The target is a B12-binding domain-containing protein from Methanosarcinaceae.

Target sequence: MSKEEMLKELSDAVISCKKDAVIAAVEKARSEGIPPAEIIEKGLAAGMNEVGILFERGKLFLPHVMMAAGAMEAGVNLLEADLPKDSVSKKLGVIVNGTV

Starting nanobody sequence (both chains are numbered sequentially): QVQLVESGGGLVQSGDSLRLSCTASGRISSIDILGWYRQAPGKRRELVADIFDDGITNYADSVKGRFTISRDNTKDTVYLQMNSLKPEDTAVYYCNALILRGGEDYWGKGTQVTVSS

Predicted starting complex, target first:
């Protein structure tokens, strides 16, 4: 499966409001080496942008938008769960406070 | 490419029930949302209820607790059970099928529901 196909699968899962499909697509994209930032912006957020277009066009309503956002959030949370909590957060906090 | 056929409309009294059905035919394997809209004379068409292929539902506030949408994916059919009908529910009811990717939707011809007081 190509990178473009995996990114489309991510966006489609968000558009369909399918939390479990988002989780599965995130795991697949990550295992194939797609960077987390790219998964989020080019996959998940791209899907949310389409949801917004459908909402503006009167095809979807606020409960659908909230469900899609919840599905995206599940995918983002999965990516964050793989990061070392203490090492990453503490390093970023120390760097910012240290003023370099 | 997708055809929708509604049935079940009619003339009823206030407080009565009706059940609408709509069957989709054609290239239907990708329909994400089936739904019901209604349009009263001189008013804009409004969403009544819709249902995702996994059973998640949404309702207009004006029909919550009175109307129930359901879907049989094996028959590509959506149902609207309308209880405690009011004269304000009088409208042409339209079936809609939506493919979320690209926003392509299909409409039925509509079925008249008339609720007399």
């Amino acid at each position: 499966m190509s990178k473009e196909e995996m990114l489309k699968e991510l966006s489609d899962a968000v558009i369909s409001c399918k939390k479990d499909a988002v989780i599965a697509a995130v795991e697949k994209a990550r295992s194939e080496g797609i960077p987390p930032a790219e998964i989020i912006e080019k996959g998940l957020a791209a899907g949310m942008n389409e949801v917004g277009i459908l909402f503006e066009r009167g095809k979807l309503f606020l409960p659908h938008v909230m469900m899609a956002a919840g599905a995206m959030e599940a995918g983002v949370n999965l990516l964050e769960a793989d990061l070392p909590k203490d090492s990453v957060s503490k390093k970023l906090g120390v760097i910012v406070n240290g003023t370099v | 490419q997708v055809q929708l056929v509604e049935s079940g409309g009619g003339l009823v009294q206030s407080g009565d029930s009706l059940r609408l059905s709509c069957t989709a035919s054609g290239r239907i394997s990708s329909i994400d949302i089936l739904g019901w809209y209604r349009q009263a004379p001189g008013k804009r068409r409004e969403l009544v209820a819709d249902i995702f292929d996994d059973g998640i539902t949404n309702y207009a506030d004006s029909v919550k607790g009175r109307f129930t949408i359901s879907r049989d994916n094996t028959k590509d059919t959506v149902y609207l059970q309308m209880n405690s009908l009011k004269p304000e529910d009088t409208a042409v009811y339209y079936c809609n099928a939506l493919i979320l990717r690209g926003g392509e939707d299909y409409w039925g011809k509509g079925t008249q529901v008339t609720v007399s007081s």

All structures and effects described here are computed predictions, and none rests on a binding measurement.

## Trial 1

The starting design, the first reference, receives I33V+N58L+L100V. Binder Ile33 in CDR1 grazes target Leu60, Asn58 in CDR2 packs against and hydrogen-bonds to target His64, and Leu100 in CDR3 rests on target Ile15 and Leu60.

Predicted binding is much weaker, and the reference stands. No reliable complex emerges. Losing a hydrogen bond while shortening two hydrophobic side chains could explain this.

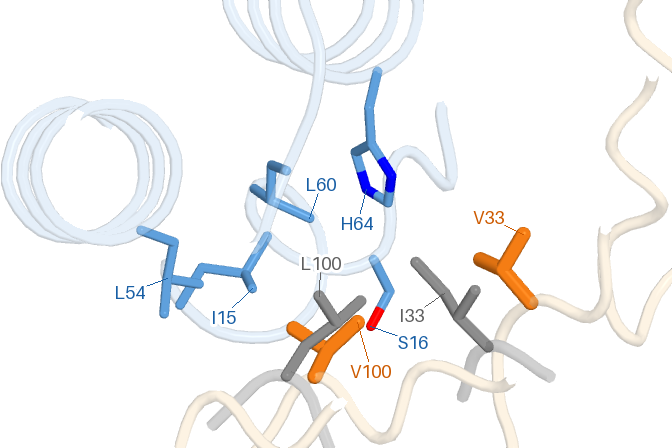
L100V and I33V near target Ile15, Leu60 and His64, with old side chains in gray, new ones in orange and target residues in blue. These views use one predicted model apiece and draw its polar contacts as dashes; some don't hold up in repeat predictions, and the text doesn't count them.

## Trial 2

L100A+G102R alters two CDR3 residues: Leu100, which covers target Ile15 and Leu60, and Gly102, which brushes target Arg57.

The pair is expected to reduce affinity sharply and is discarded. The variant's placement is uncertain, but alanine probably leaves the hydrophobic patch uncovered, and the added arginine may be repelled by target Arg57.

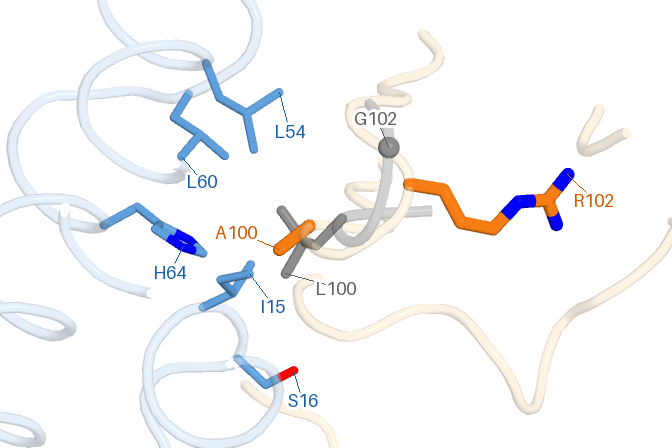
L100A and G102R, shown with target Ile15, Leu54 and Leu60.

## Trial 3

F52L+D53I+D54W rewrites part of CDR2. Binder Phe52 lies against target Cys17, His64 and Met67, while Asp53 and Asp54 form salt bridges with target Lys18.

This combination is predicted to be strongly deleterious and is not kept. No dependable binding geometry is found. Replacing both carboxylates with hydrophobic groups plausibly deprives target Lys18 of charge partners.

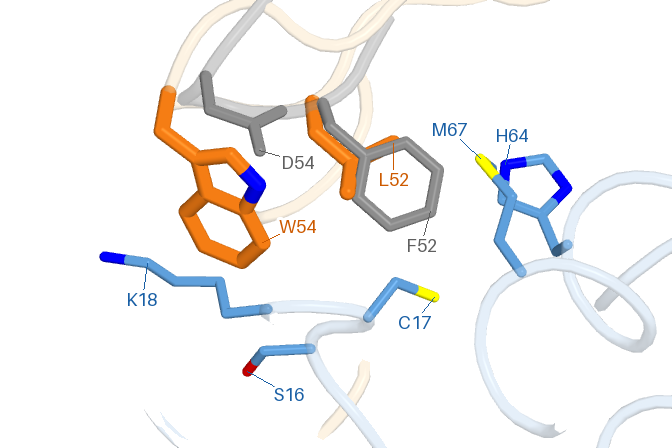
F52L and D54W beside target Cys17, Lys18, His64 and Met67.

## Trial 4

In D50A+L98D+D105E, the mutated CDR2 residue, Asp50, hydrogen-bonds to target His64. In CDR3, Leu98 and Asp105 both lie against target Lys59, the aspartate forming a salt bridge.

Predicted binding is far weaker, so the reference is unchanged. The complex cannot be modelled with confidence. More negative charge near a lysine might seem helpful, but losing the leucine's nonpolar contact or the Asp50 hydrogen bond may outweigh it.

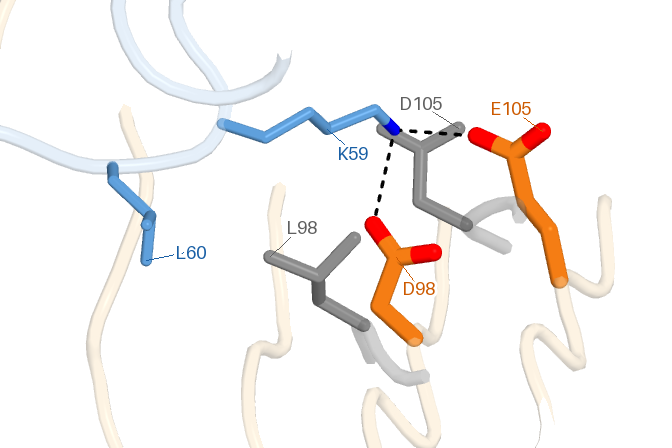
D105E and L98D next to target Lys59 and Leu60.

## Trial 5

The mutations are L34V+F52L+I56M. Binder Leu34 in CDR1 has no persistent target contact. In CDR2, Phe52 meets target Cys17, His64 and Met67, and Ile56 also touches that methionine.

The set is expected to enhance affinity and becomes the reference. Binder Val34 stays off the target, Leu52 only skims target His64, and Met56 keeps the contact with target Met67. The nanobody shifts: framework Leu47 gains target Leu60, while Asp50 and Asn58 settle against target Phe61. Binder Asp50 loses its hydrogen bond to target His64, and Asp54 its salt bridge to target Lys18.

Better hydrophobic packing may compensate for these polar losses, though no single mutation can be credited. The presence of F52L here suggests that the aspartate replacements were the larger problem in trial 3.

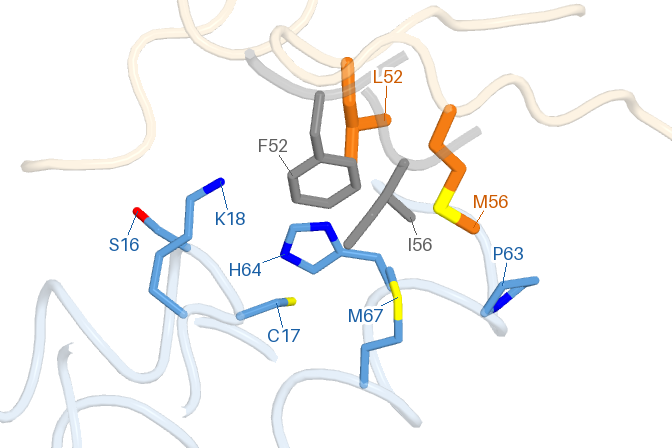
F52L and I56M among target Cys17, Pro63, His64 and Met67.

## Trial 6

D50T+N58R replaces the two CDR2 residues that now lean on target Phe61.

A large loss of affinity is predicted, and neither mutation is retained. Binder Thr50 and Arg58 both still touch target Phe61, Arg58 reaches target Pro63, and binder Ala60 also meets the phenylalanine. These added contacts do not explain the loss, although a bulky cation may suit this nonpolar surface poorly.

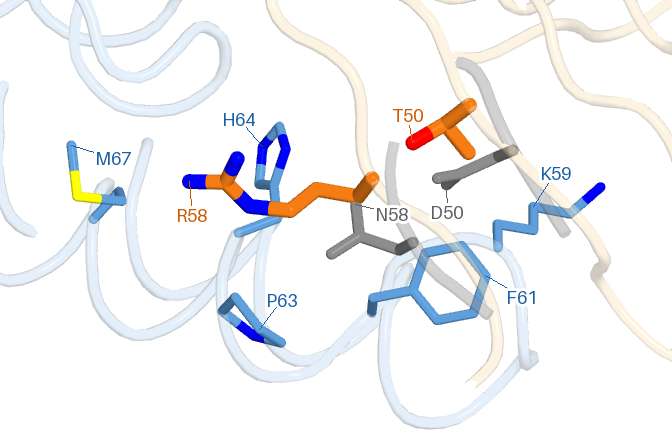
N58R and D50T near target Phe61, Pro63 and His64.

## Trial 7

I28T+I33A changes CDR1, where Ile28 makes no lasting target contact and Ile33 lightly touches target Leu60 and His64.

Predicted binding is stronger, and this variant becomes the reference. Neither new residue holds a target contact. Elsewhere, binder Leu47 gains target Lys59, Met56 gains target His64, and Arg101 approaches the like-charged target Lys8. The benefit seems indirect, perhaps because a smaller residue at position 33 lets neighbouring loops settle.

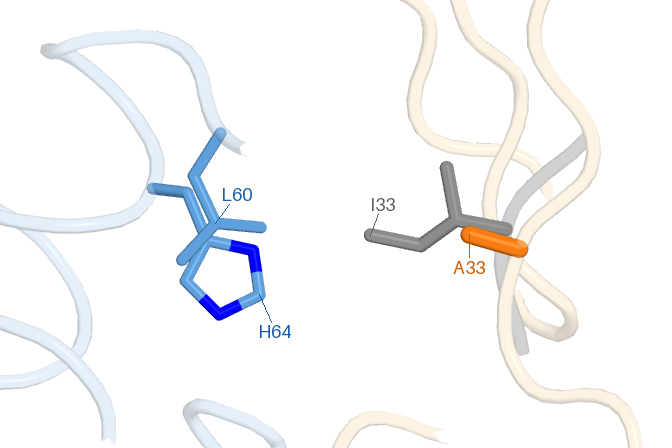
I33A with target Leu60 and His64.

## Trial 8

The next variant carries N58L+L100K+G103Y. Binder Asn58 contacts target Phe61, Leu100 sits on target Ile15 and His64, and the backbone of Gly103 in CDR3 hydrogen-bonds to target Lys59.

Together the mutations are predicted to be highly deleterious, and they are dropped. No credible binding mode is obtained. Lysine would bring charge onto a largely hydrophobic patch, and tyrosine may disturb a loop shape that relies on glycine.

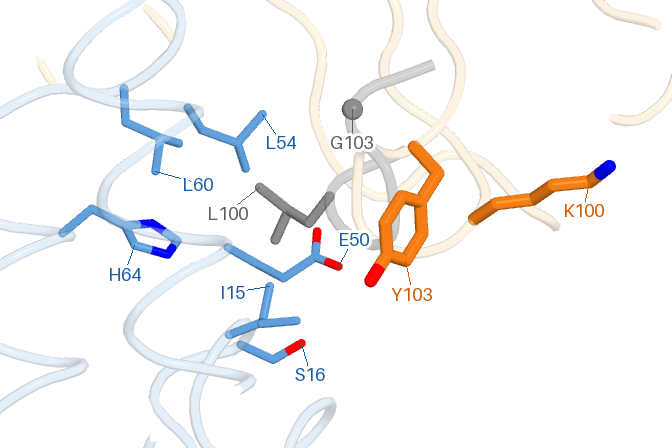
L100K and G103Y, laid onto the reference pose, near target Ile15, Glu50, Leu54 and His64.

## Trial 9

D50M+Y59S acts on CDR2, where Asp50 lies against target Phe61 and Tyr59 makes only glancing contact with it.

The pair is predicted to be beneficial and is carried forward as the reference. Binder Met50 packs against both target Leu60 and Phe61, Ser59 remains peripheral, and Asn58 gains target Pro63. Exchanging a carboxylate for a long, flexible, nonpolar side chain probably suits this surface, although Y59S may also contribute.

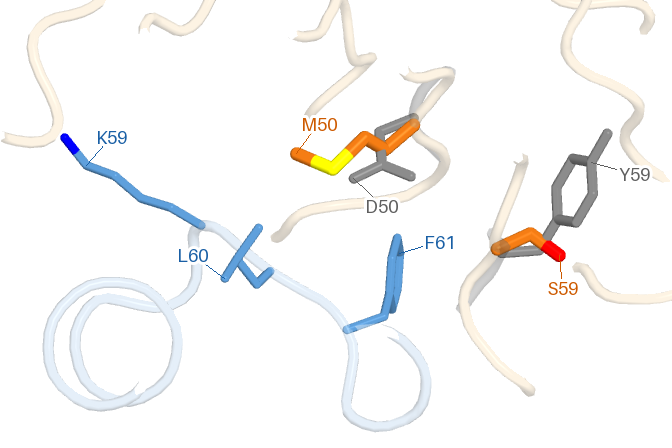
D50M and Y59S alongside target Lys59, Leu60 and Phe61.

## Trial 10

N58R+L98V replaces binder Asn58, which rests on target Phe61 and Pro63, and Leu98, which rests on target Lys59.

Affinity is expected to fall steeply, leaving the reference in place. The variant has no well-defined position on the target. Arginine at 58 also accompanied the loss in trial 6, and valine may be too short to reach the lysine.

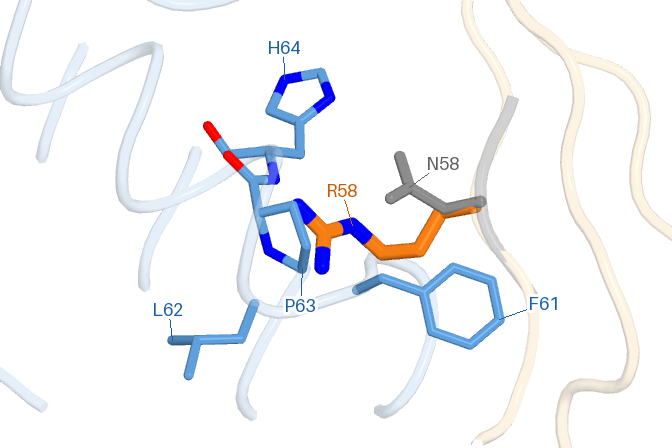
N58R, laid onto the reference pose, beside target Phe61, Pro63 and His64.

## Trial 11

L100V+R101Y changes adjacent CDR3 residues. Leu100 contacts target Ile15, Leu54 and His64. Arg101 forms a salt bridge with target Asp12 and hydrogen bonds to target Ser11 and the backbone of target Lys8, against which it packs despite their like charges.

Predicted binding is much weaker, and the variant is set aside. Its docking is unresolved. Tyrosine cannot reproduce the salt bridge, and valine probably fills the neighbouring patch less well.

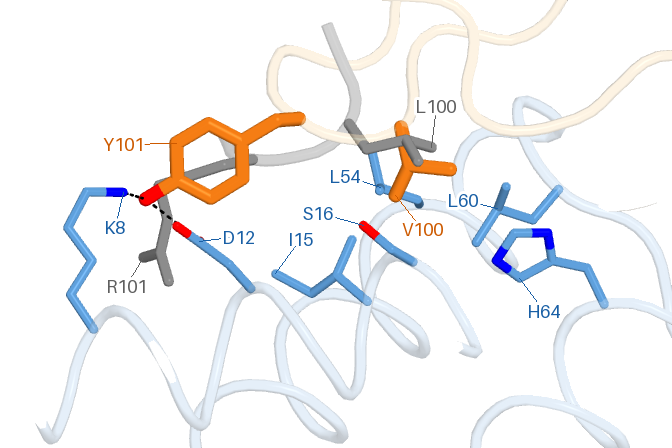
R101Y and L100V with target Lys8, Asp12, Ile15 and Leu54.

## Trial 12

N58H+G103W substitutes binder Asn58, on target Phe61 and Pro63, and Gly103, whose backbone hydrogen-bonds to target Lys59.

The outcome is predicted to be strongly deleterious, and the reference holds. No trustworthy complex is produced. Either ring could crowd the interface, and tryptophan would also restrict the CDR3 backbone.

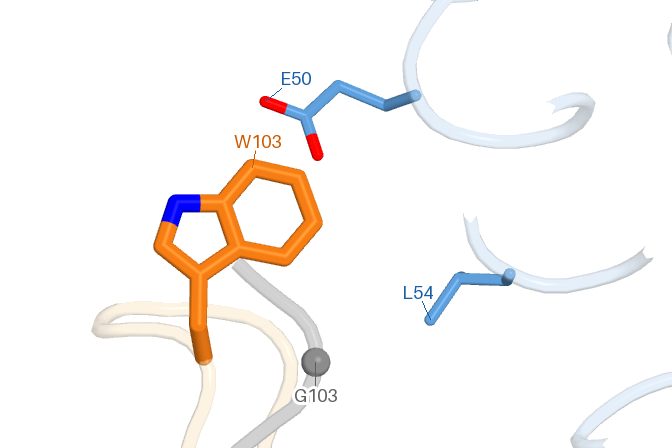
G103W, laid onto the reference pose, near target Glu50 and Leu54.

## Trial 13

D54S+L100R affects binder Asp54, which in this reference again pairs with target Lys18, and Leu100, which covers target Ile15, Leu54 and His64.

These mutations are expected to reduce affinity greatly and are not adopted. The binding geometry is uncertain. Serine gives up the ion pair, while arginine would place a charge where leucine offers a nonpolar fit.

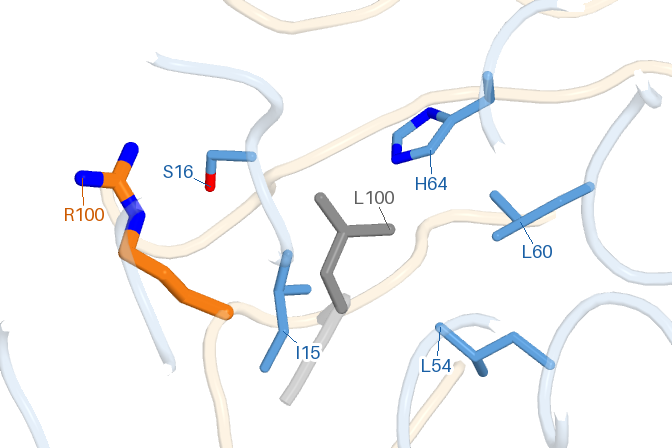
L100R, laid onto the reference pose, among target Ile15, Leu54 and His64.

## Trial 14

D54E+L100V+G103P alters the binder's salt bridge to target Lys18, its packing on target Ile15, Leu54 and His64, and its backbone hydrogen bond to target Lys59, respectively.

Predicted binding is far weaker, and the reference remains. No convincing complex forms in the model. Glutamate preserves the charge, so likelier causes are the shorter valine and the proline, which stiffens the loop and lacks a backbone NH.

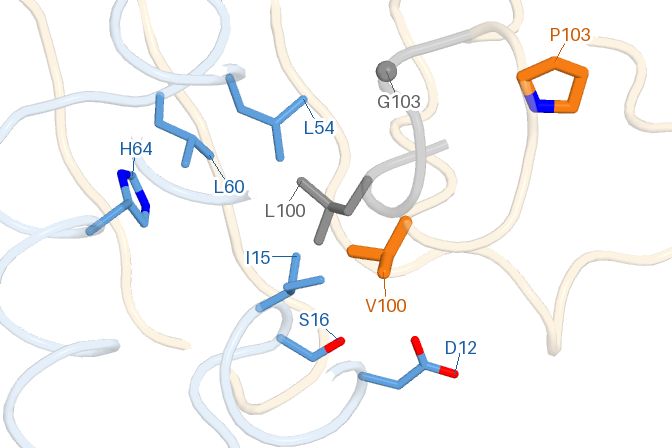
L100V and G103P with target Ile15, Leu54, Leu60 and His64.

## Trial 15

D54A+D105S replaces two binder aspartates, which form salt bridges with target Lys18 and Lys59, respectively.

The pair is predicted to be markedly deleterious and is rejected. Binder Ala54 has no steady contact, and Ser105 only brushes target Lys59. Hydrogen bonds also disappear between binder Arg101 and the target Lys8 backbone, and between the binder Gly102 backbone and target Glu50. Because trial 5 tolerated losing the Asp54 bridge, Asp105 may matter more, perhaps by holding CDR3 in position.

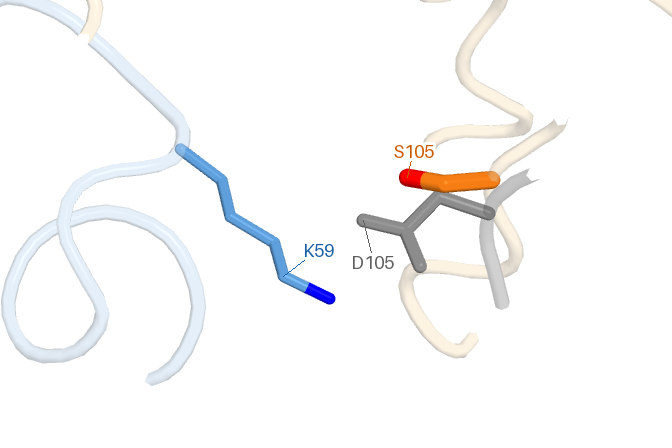
D105S next to target Lys59.

## Trial 16

In L52G+L98K, the outgoing binder residues are Leu52, at the edge of target His64, and Leu98, against target Lys59.

A large reduction in affinity is expected, so neither mutation is kept. The nanobody cannot be placed reliably. A lysine facing another lysine is probably repulsive, and glycine may loosen CDR2.

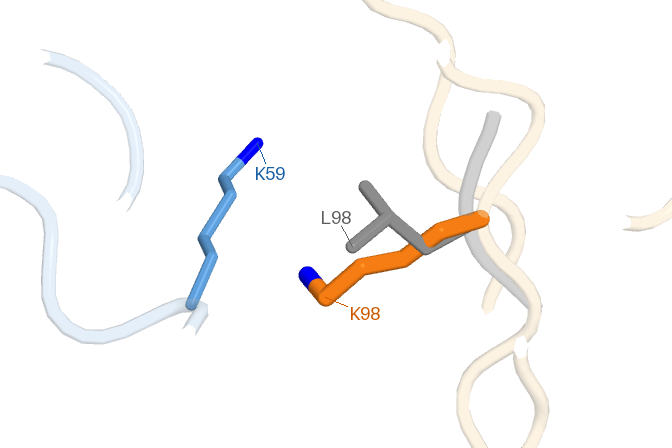
L98K, laid onto the reference pose, beside target Lys59.

## Trial 17

S59Y+L100S restores the original tyrosine at binder position 59, where serine grazes target Phe61, and replaces Leu100 on target Ile15, Leu54 and His64.

Predicted binding is much weaker, and the reference is retained. No confident structure of the complex results. Earlier references accommodated Tyr59, so the small, polar serine at position 100 is the likelier cause.

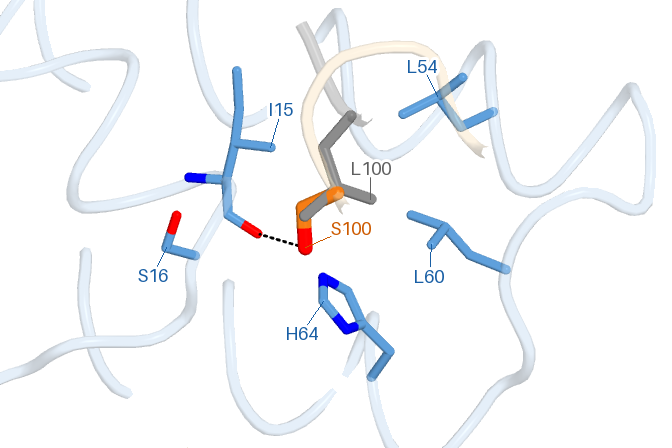
L100S among target Ile15, Leu54, Leu60 and His64.

## Final design and target preferences

The best design is the reference from trial 9, carrying I28T+I33A+L34V+D50M+F52L+I56M+Y59S. Its interface is modelled with confidence, and its predicted binding is far stronger than that of the starting design.

Final sequence: QVQLVESGGGLVQSGDSLRLSCTASGRTSSIDAVGWYRQAPGKRRELVAMILDDGMTNSADSVKGRFTISRDNTKDTVYLQMNSLKPEDTAVYYCNALILRGGEDYWGKGTQVTVSS

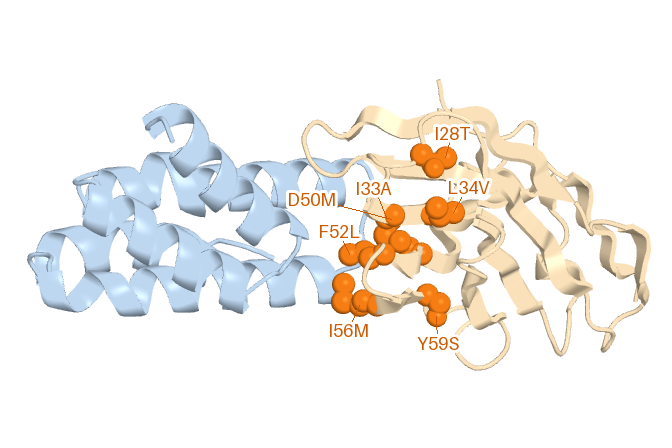
The final complex, with the target in pale blue, the binder in pale orange and side chains that differ from the start as orange spheres.

The predictions favor nonpolar coverage of target Leu60, Phe61 and Met67, supplied by binder Leu47, Met50 and Met56. They also favor the compact, neutral binder Asn58 against target Phe61 and Pro63, and accommodate smaller residues at binder positions 33, 52 and 59.

In CDR3, they favor the original residues. Leu100 covers target Ile15, Leu54 and His64, and every variant with a smaller or charged replacement has much weaker predicted binding. Arg101 supplies a cation for target Asp12 and a hydrogen bond to target Ser11. Leu98 and Asp105 give target Lys59 a nonpolar neighbour and a counter-charge, while Gly102 and Gly103 make backbone hydrogen bonds to target Glu50 and Lys59. Outside this loop, binder Asp54 offers an acidic partner for target Lys18.

The predictions argue against shortening or charging binder Leu98 and Leu100, enlarging Asn58, putting bulky or rigid residues in place of the CDR3 glycines, and stripping the acids that face the target's lysines. Since every trial combines mutations, these preferences for individual positions remain inferences.